User: How does a nanobody grip a site where hydrophobic side chains lie among acidic and basic ones? The target is a DUF2442 domain-containing protein from Gammaproteobacteria.

Target: MKLVDFKHQQNYLFSLTFENGECKVVDLQHLLEKHLDVADLSSARLDKDWGCLEFKDGMVDIEPKTLYRYANKETNQLPATASSHPIVVSQTAR

Starting nanobody: EVQLVESGGGLVQAGESLRLSCAASGSGIRVDWMGWYRQPPGKQREGVAAIDSGGRLEYAESVKGRFAISKANAKNTVYLQMNSLRPEDTAVYYCKVESGEIGYWGQGTQVTVSS

The predicted pose of the binder on its target:
């Protein structure tokens, strides 16, 4: 599920629009606060080929499936021992 | 401030080997997995190899048996040993580290394999 548009509203709040037409305002603080300061969030941009949200000129990114899970709120809570998805070698466009 | 620096790229002839390194500098982050991607000329970036914190490995089919990913936890460094290189392995190779569902990318190192 690719991200097709976004708007940074304030602090860690983002309006996220996905390719299925859903548009949701999502608080990404839990996901981002240990990695990015609020000041870094002005660097947000969309990679239209991958459908990911990027920061710091593409040096930091979030995959669209992670964004979609956070937009569906009940899946926003991470395990206490924060673990990533199974390893998947991406073949999507840059 | 986390930075990933790739090194070890260069120009080699087909059949030769290269070893790429990716060192995380200034990092204090937990590394959940590390991997290598590549972007061949005029093509889209594609995954090459990955290793997770438990040592599970994953390779693209096109590199199995020729490339080996490994890590040195004490140095916060991941390696890609590339053997039996072919001209189609020519690409910019990127290191990626994932921590807490956040991806960190290096700037890339060029690998060119001439026939």
């Amino acid at each position: 599920m690719k991200l097709v548009d976004f708007k940074h509203q304030q602090n860690y709040l983002f309006s996220l629009t996905f390719e299925n037409g859903e548009c949701k305002v999502v608080d990404l603080q839990h996901l981002l606060e240990k990695h990015l300061d609020v000041a870094d969030l002005s660097s947000a941009r969309l990679d239209k080929d991958w459908g990911c949200l990027e920061f710091k000129d593409g040096m930091v990114d979030i995959e669209p499936k992670t964004l979609y899970r956070y937009a569906n709120k009940e899946t926003n809570q991470l395990p206490a021992t924060a673990s990533s998805h199974p390893i998947v070698v991406s073949q999507t466009a840059r | 401030e986390v930075q990933l620096v790739e090194s070890g790229g260069g120009l080699v002839q087909a059949g030769e080997s290269l070893r790429l390194s990716c060192a995380a500098s200034g990092s204090g982050i937990r590394v959940d997995w590390m991997g290598w991607y590549r972007q061949p000329p005029g093509k889209q970036r594609e995954g090459v190899a990955a290793i997770d914190s438990g040592g599970r490995l994953e390779y693209a089919e096109s590199v199995k048996g020729r490339f080996a990913i490994s890590k040195a936890n004490a140095k916060n460094t991941v390696y890609l040993q590339m053997n039996s290189l072919r001209p189609e392995d020519t690409a910019v190779y990127y290191c990626k580290v994932e921590s807490g569902e956040i991806g960190y990318w290096g700037q890339g190192t060029q690998v060119t394999v001439s026939s």

Advisor: It has to cover the greasy surface while giving nearby charges suitable partners. Initially, the binder's G103, in CDR3, and framework W105 pair their backbones with target strand residues D61 and M59. The binder's I102 nestles against target L31, H35 and I62, while framework Y37 and R45 cover target W50. Numbering is sequential along each chain. All structures and outcomes here are computed, and none is measured in an experiment.

User: With that as the template, what do A50->K, R56->L and E98->Q do?

Advisor: Predicted affinity is about the same, so the template stays. In CDR3, Q98 removes a negative charge beside target E63 but gives up a hydrogen bond to target S84. In CDR2, K50 leans on target I87 and L56 has no stable contact. The pose shifts, and gains may offset losses.

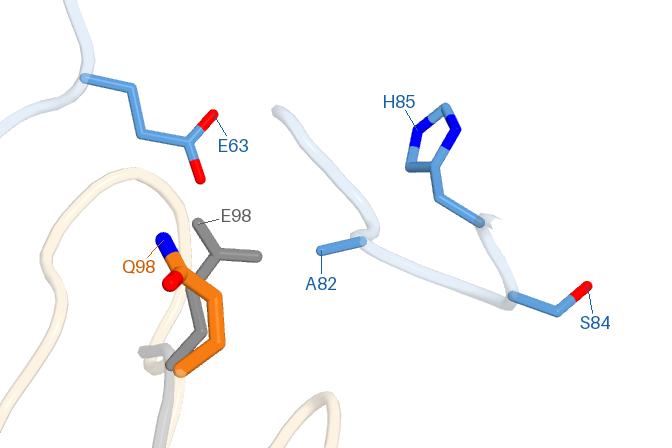
E98->Q is shown near target E63 and S84, with the old side chain gray, the new orange and target residues blue. In every panel, a dashed line is a polar contact in that particular model; the text goes by what most predictions agree on, which may be fewer bonds.

User: What about S99->W?

Advisor: This mutant outperforms in silico and becomes the template. The CDR3 serine only grazes target H35, whereas tryptophan rests against it. The broad ring probably buries more of that loop histidine, outweighing the lost contact between binder E98 and target S84.

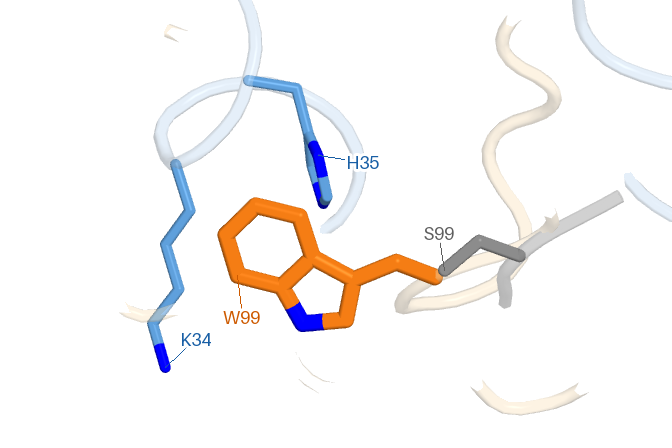
S99->W is shown beside target K34 and H35.

User: And Y59->W?

Advisor: It is predicted to be tolerated, without gain, and is not kept. This CDR2 tyrosine skims target V88 and V89, and tryptophan merely skims V89.

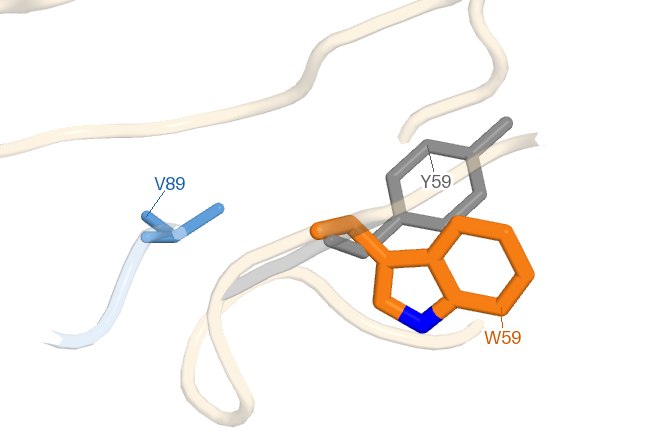
Y59->W appears near target V89, with the old binder overlaid on the new pose.

User: How do E58->D, E98->L and G100->E fare?

Advisor: Predicted affinity is higher, and all three enter the template. Where glycine offers little contact, E100 in CDR3 forms a salt bridge with target K34 and lies hydrogen-bonded against target H35. Binder L98 removes an acid near target E63, while D58 in CDR2 loses a faint touch on target I87. Better charge matching is plausible, though no change is isolated.

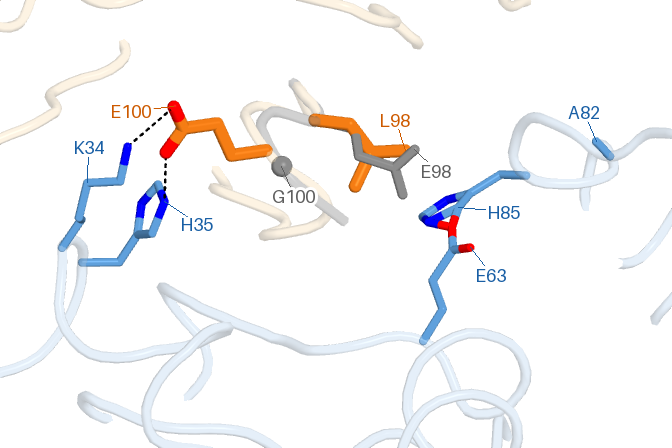
G100->E and E98->L are shown with target K34, H35 and E63.

User: What does D52->T do?

Advisor: It is neutral in silico, so D52 stays. This CDR2 aspartate only brushes target S84, and threonine finds no lasting partner, so little seems at stake.

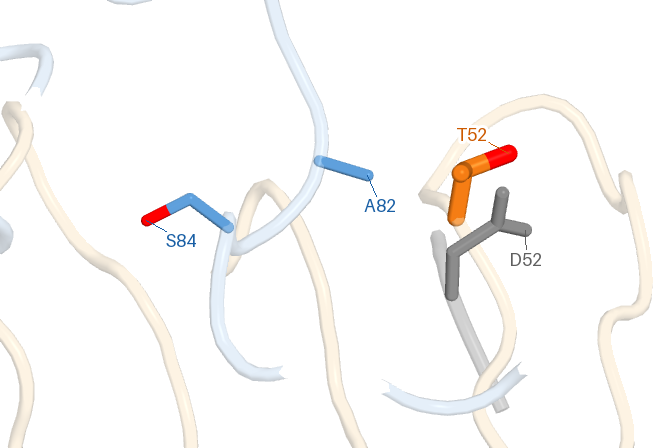
D52->T is shown near target A82 and S84.

User: What about K96->F, E101->R, G103->D and Y104->V?

Advisor: These CDR3 changes are predicted to be very damaging and are dropped. F96 loses the salt bridge that lysine now makes with target D61, and binder D103 puts a like charge beside that aspartate. Binder R101 forfeits a salt bridge to target R69 and a hydrogen bond to target Y70, while V104 cannot hydrogen-bond to target H35. The pose moves, plausibly through charge mismatch.

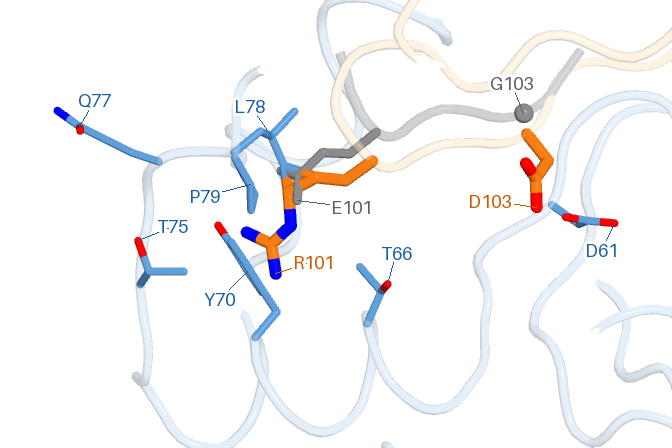
E101->R and G103->D are shown with target D61, T66, Y70 and L78.

User: And W33->E alone?

Advisor: It underperforms in silico, leaving the template unchanged. The CDR1 tryptophan now lies against target H85, whereas glutamate holds no contact. Losing that ring packing probably explains the cost.

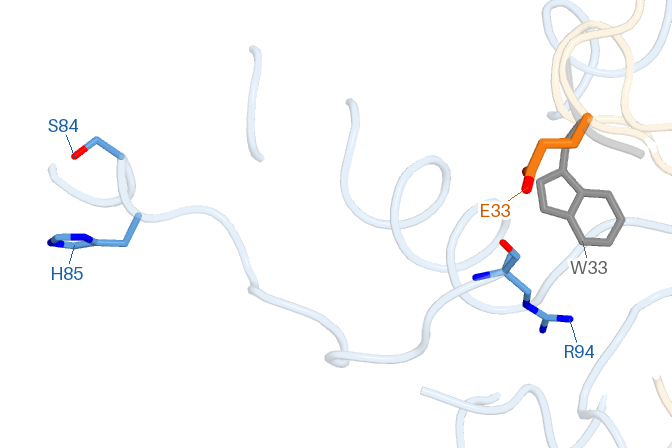
W33->E is shown near target S84 and H85.

User: How about A50->L, G103->A and Y104->F?

Advisor: Predicted affinity is much lower, so none is kept. Binder L50 gains packing on target I87 and V89, and A103 presses on target D61, which loses its salt bridge to binder K96. F104 still covers target V60 but lacks the hydroxyl for bonding to target H35. Added hydrophobic contact apparently fails to repay the polar losses.

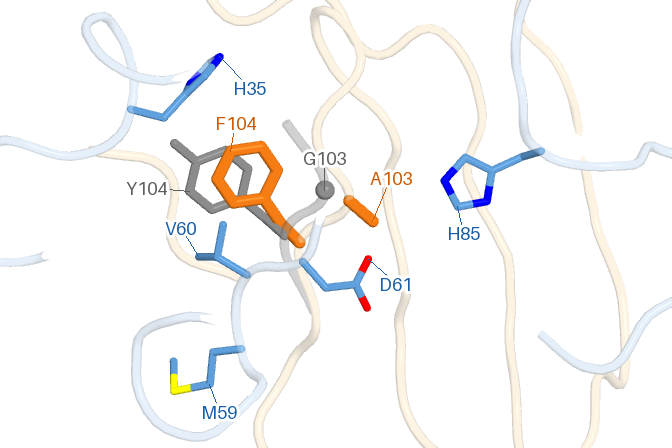
Y104->F and G103->A are shown with target H35, V60 and D61.

User: What happens with A50->P, Y59->H and K96->E?

Advisor: The combination is expected to hurt and is set aside. Reversing the charge at binder position 96 turns attraction to target D61 into likely repulsion. Neither P50 nor H59 engages the target, and the pose shifts, with binder R56 now pairing with target D61.

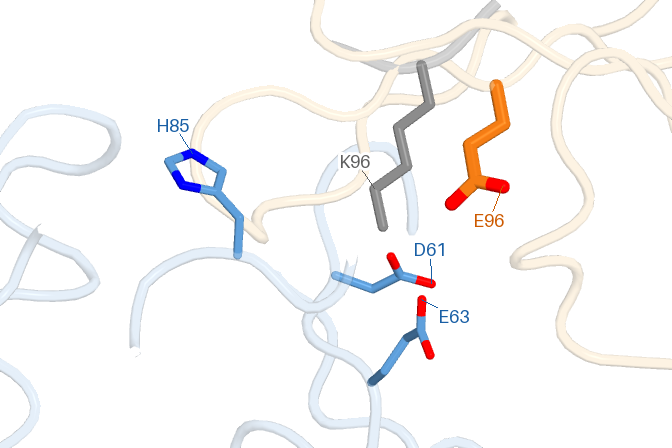
K96->E is shown with target D61, E63 and H85.

User: And A50->L, D52->N, L98->P and Y104->R?

Advisor: This mutant underperforms badly in silico, and the template stands. Its placement is too uncertain for contacts to explain the result. Proline might distort CDR3, and arginine might fit poorly where tyrosine meets target H35 and V60.

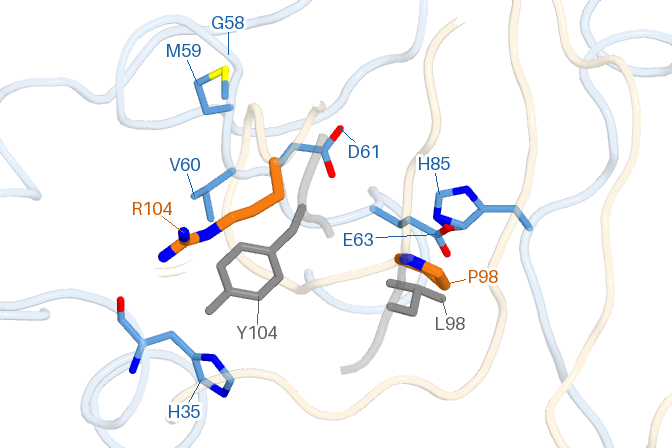
Y104->R and L98->P are overlaid on the earlier pose near target H35, V60 and E63.

User: What of D52->S, E100->D and I102->T?

Advisor: Predicted affinity falls sharply, so they are discarded. The shorter binder D100 keeps the salt bridge to target K34 but lets go of target H35. Binder T102 hydrogen-bonds to that histidine yet loses target L31, and S52 has no steady partner. A small polar residue probably suits this greasy patch less than isoleucine, though the effects cannot be separated.

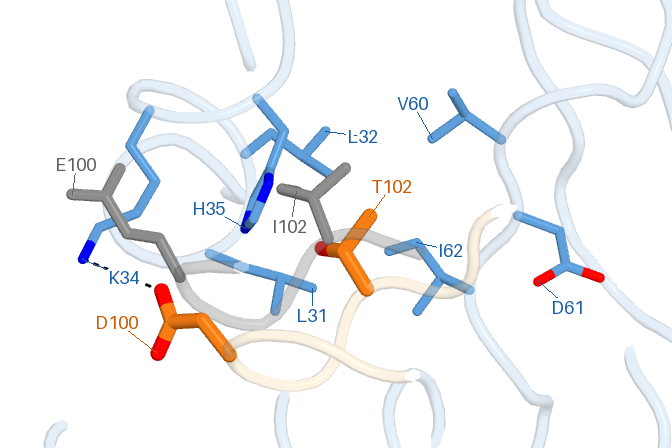
I102->T and E100->D are shown with target L31, K34, H35 and I62.

User: How does W33->D fare?

Advisor: Predicted affinity is lower, and the template keeps tryptophan. Aspartate gives up the packing on target H85 and only grazes target P86, echoing the glutamate result.

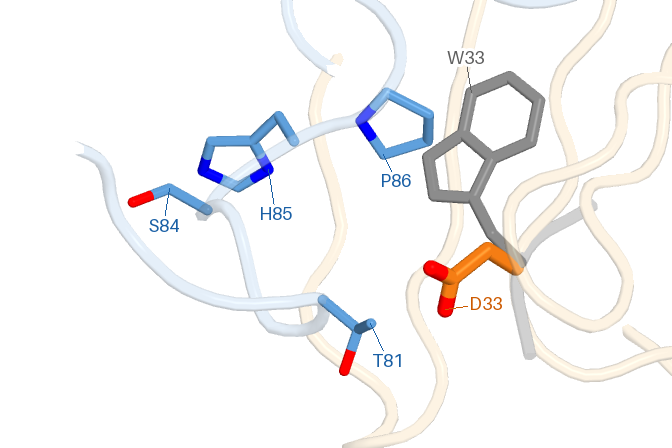
W33->D is shown near target H85 and P86.

User: What about L98->Y, E100->D, G103->R and Y104->E?

Advisor: They are expected to hurt greatly and are not adopted. Binder R103 forms salt bridges with target D61 and E63, and Y98 meets target H85. However, binder D100 loses the bridge to target K34, E104 loses the hydrogen bond to target H35, and the shifted pose takes framework Y37 and R45 off target W50. Local charge pairing seems unable to compensate.

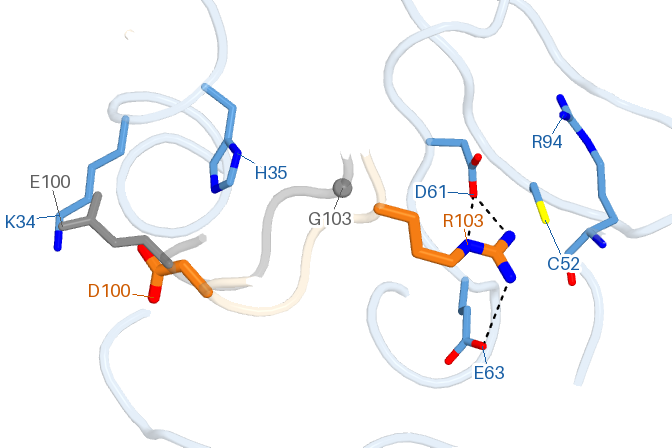
G103->R and E100->D are shown with target K34, H35, D61 and E63.

User: And G103->E by itself?

Advisor: It is predicted to be severely damaging, so glycine stays. The backbone bond to target D61 survives, but the new carboxylate crowds target D61 and E63. Repulsion probably drives the altered pose, in which binder K96 loses its salt bridge and Y37 and R45 leave target W50.

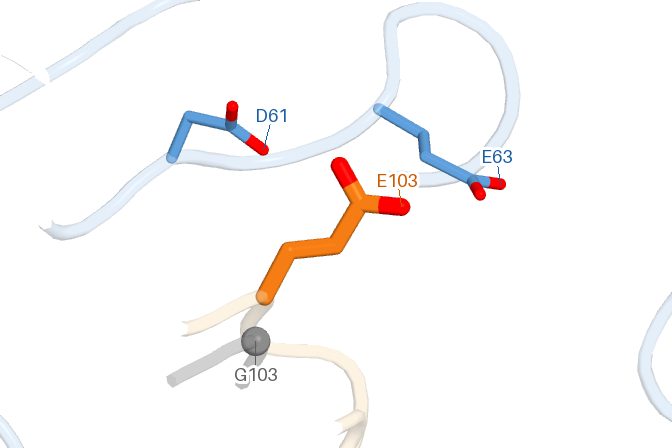
G103->E is shown beside target D61 and E63.

User: What do I29->L, V31->P, W33->E and G103->N do?

Advisor: Together they are predicted to be advantageous, and this mutant becomes the template. Binder N103 keeps the backbone bond and adds hydrogen bonds to target D61 and E63, as a neutral amide can without repulsion. In CDR1, L29, P31 and E33 make no stable target contact. The pose adjusts, bringing binder E101 against target L31 and breaking binder K96's salt bridge. Since W33->E alone hurts in silico, asparagine is a plausible contributor, but CDR1 reshaping cannot be excluded.

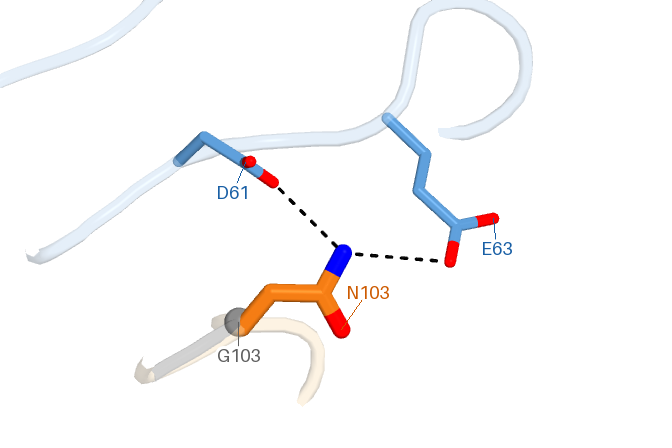
G103->N is shown beside target D61 and E63.

User: How about W99->D, E101->R and N103->H?

Advisor: The mutant falls far below the template in silico and is dropped. Binder D99 loses the ring packing on target H35, and R101 loses the links to target R69 and Y70, on a helix that probably prefers an acid. Binder H103 still hydrogen-bonds to target D61, but no longer to E63.

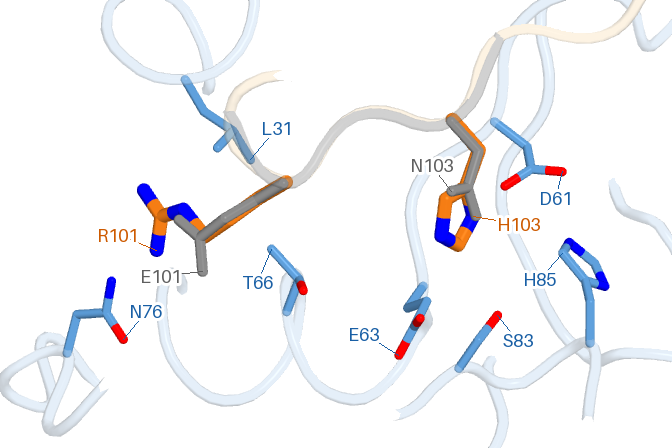
E101->R and N103->H appear near target D61, E63 and T66, with the old binder overlaid on the new pose.

User: And W99->M, E101->R, I102->F and Y104->T?

Advisor: Predicted affinity is far lower, so the template holds. Binder F102 additionally reaches target L32, but M99, T104 and the unchanged E100 all lose their hold on target H35. Binder R101 again lacks the bridge to target R69. These losses could mask any benefit from phenylalanine.

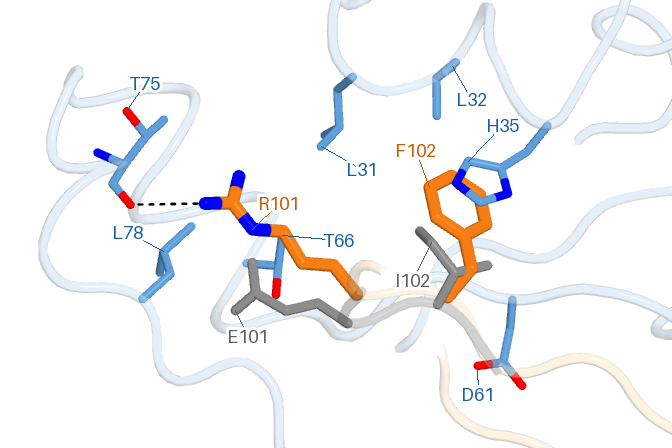
E101->R and I102->F appear near target L31, L32 and T66, with the old binder overlaid on the new pose.

User: What about E101->L, I102->T, N103->D and Y104->L?

Advisor: This set underperforms heavily in silico and is not kept. No reliable pose emerges, so any explanation is tentative. The changes replace the partners of target R69, L31 and H35, and put an acid where it could face target D61.

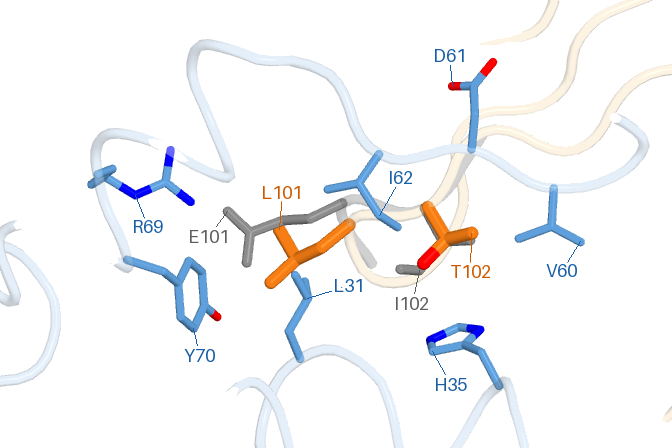
E101->L and I102->T are overlaid on the earlier pose near target L31, I62 and R69.

User: Which design is best overall?

Advisor: The template carrying I29->L, V31->P, W33->E, E58->D, E98->L, S99->W, G100->E and G103->N far outperforms the start in silico, with a confidently predicted interface.

Its sequence: EVQLVESGGGLVQAGESLRLSCAASGSGLRPDEMGWYRQPPGKQREGVAAIDSGGRLDYAESVKGRFAISKANAKNTVYLQMNSLRPEDTAVYYCKVLWEEINYWGQGTQVTVSS

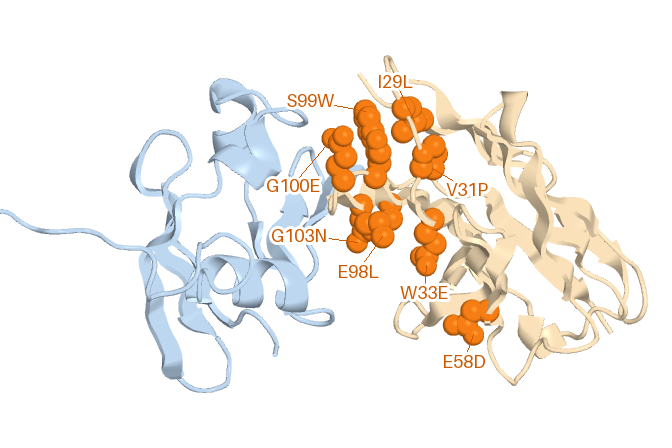
The whole final complex shows the target pale blue, the binder pale orange and side chains differing from the start as orange spheres.

User: What does this target want from a binder?

Advisor: The predictions favor an interface carried by CDR3. On the binder, they favor an aromatic W99 and a hydrogen-bonding E100 against target H35, an acidic E101 facing target R69 and Y70, and a hydrophobic I102 against target L31 and I62. Binder N103 offers a neutral donor to target D61 and E63, while Y104 supplies a hydroxyl for target H35 and a ring for target V60. Framework Y37 covers target W50, and framework W105 pairs with the target strand.

They disfavor an acid at binder position 103 most clearly, and also an acid replacing W33 on its own. Reversing the charge at binder 96 or 101, making 102 polar and replacing Y104 also look best avoided, although that evidence comes only from combined changes.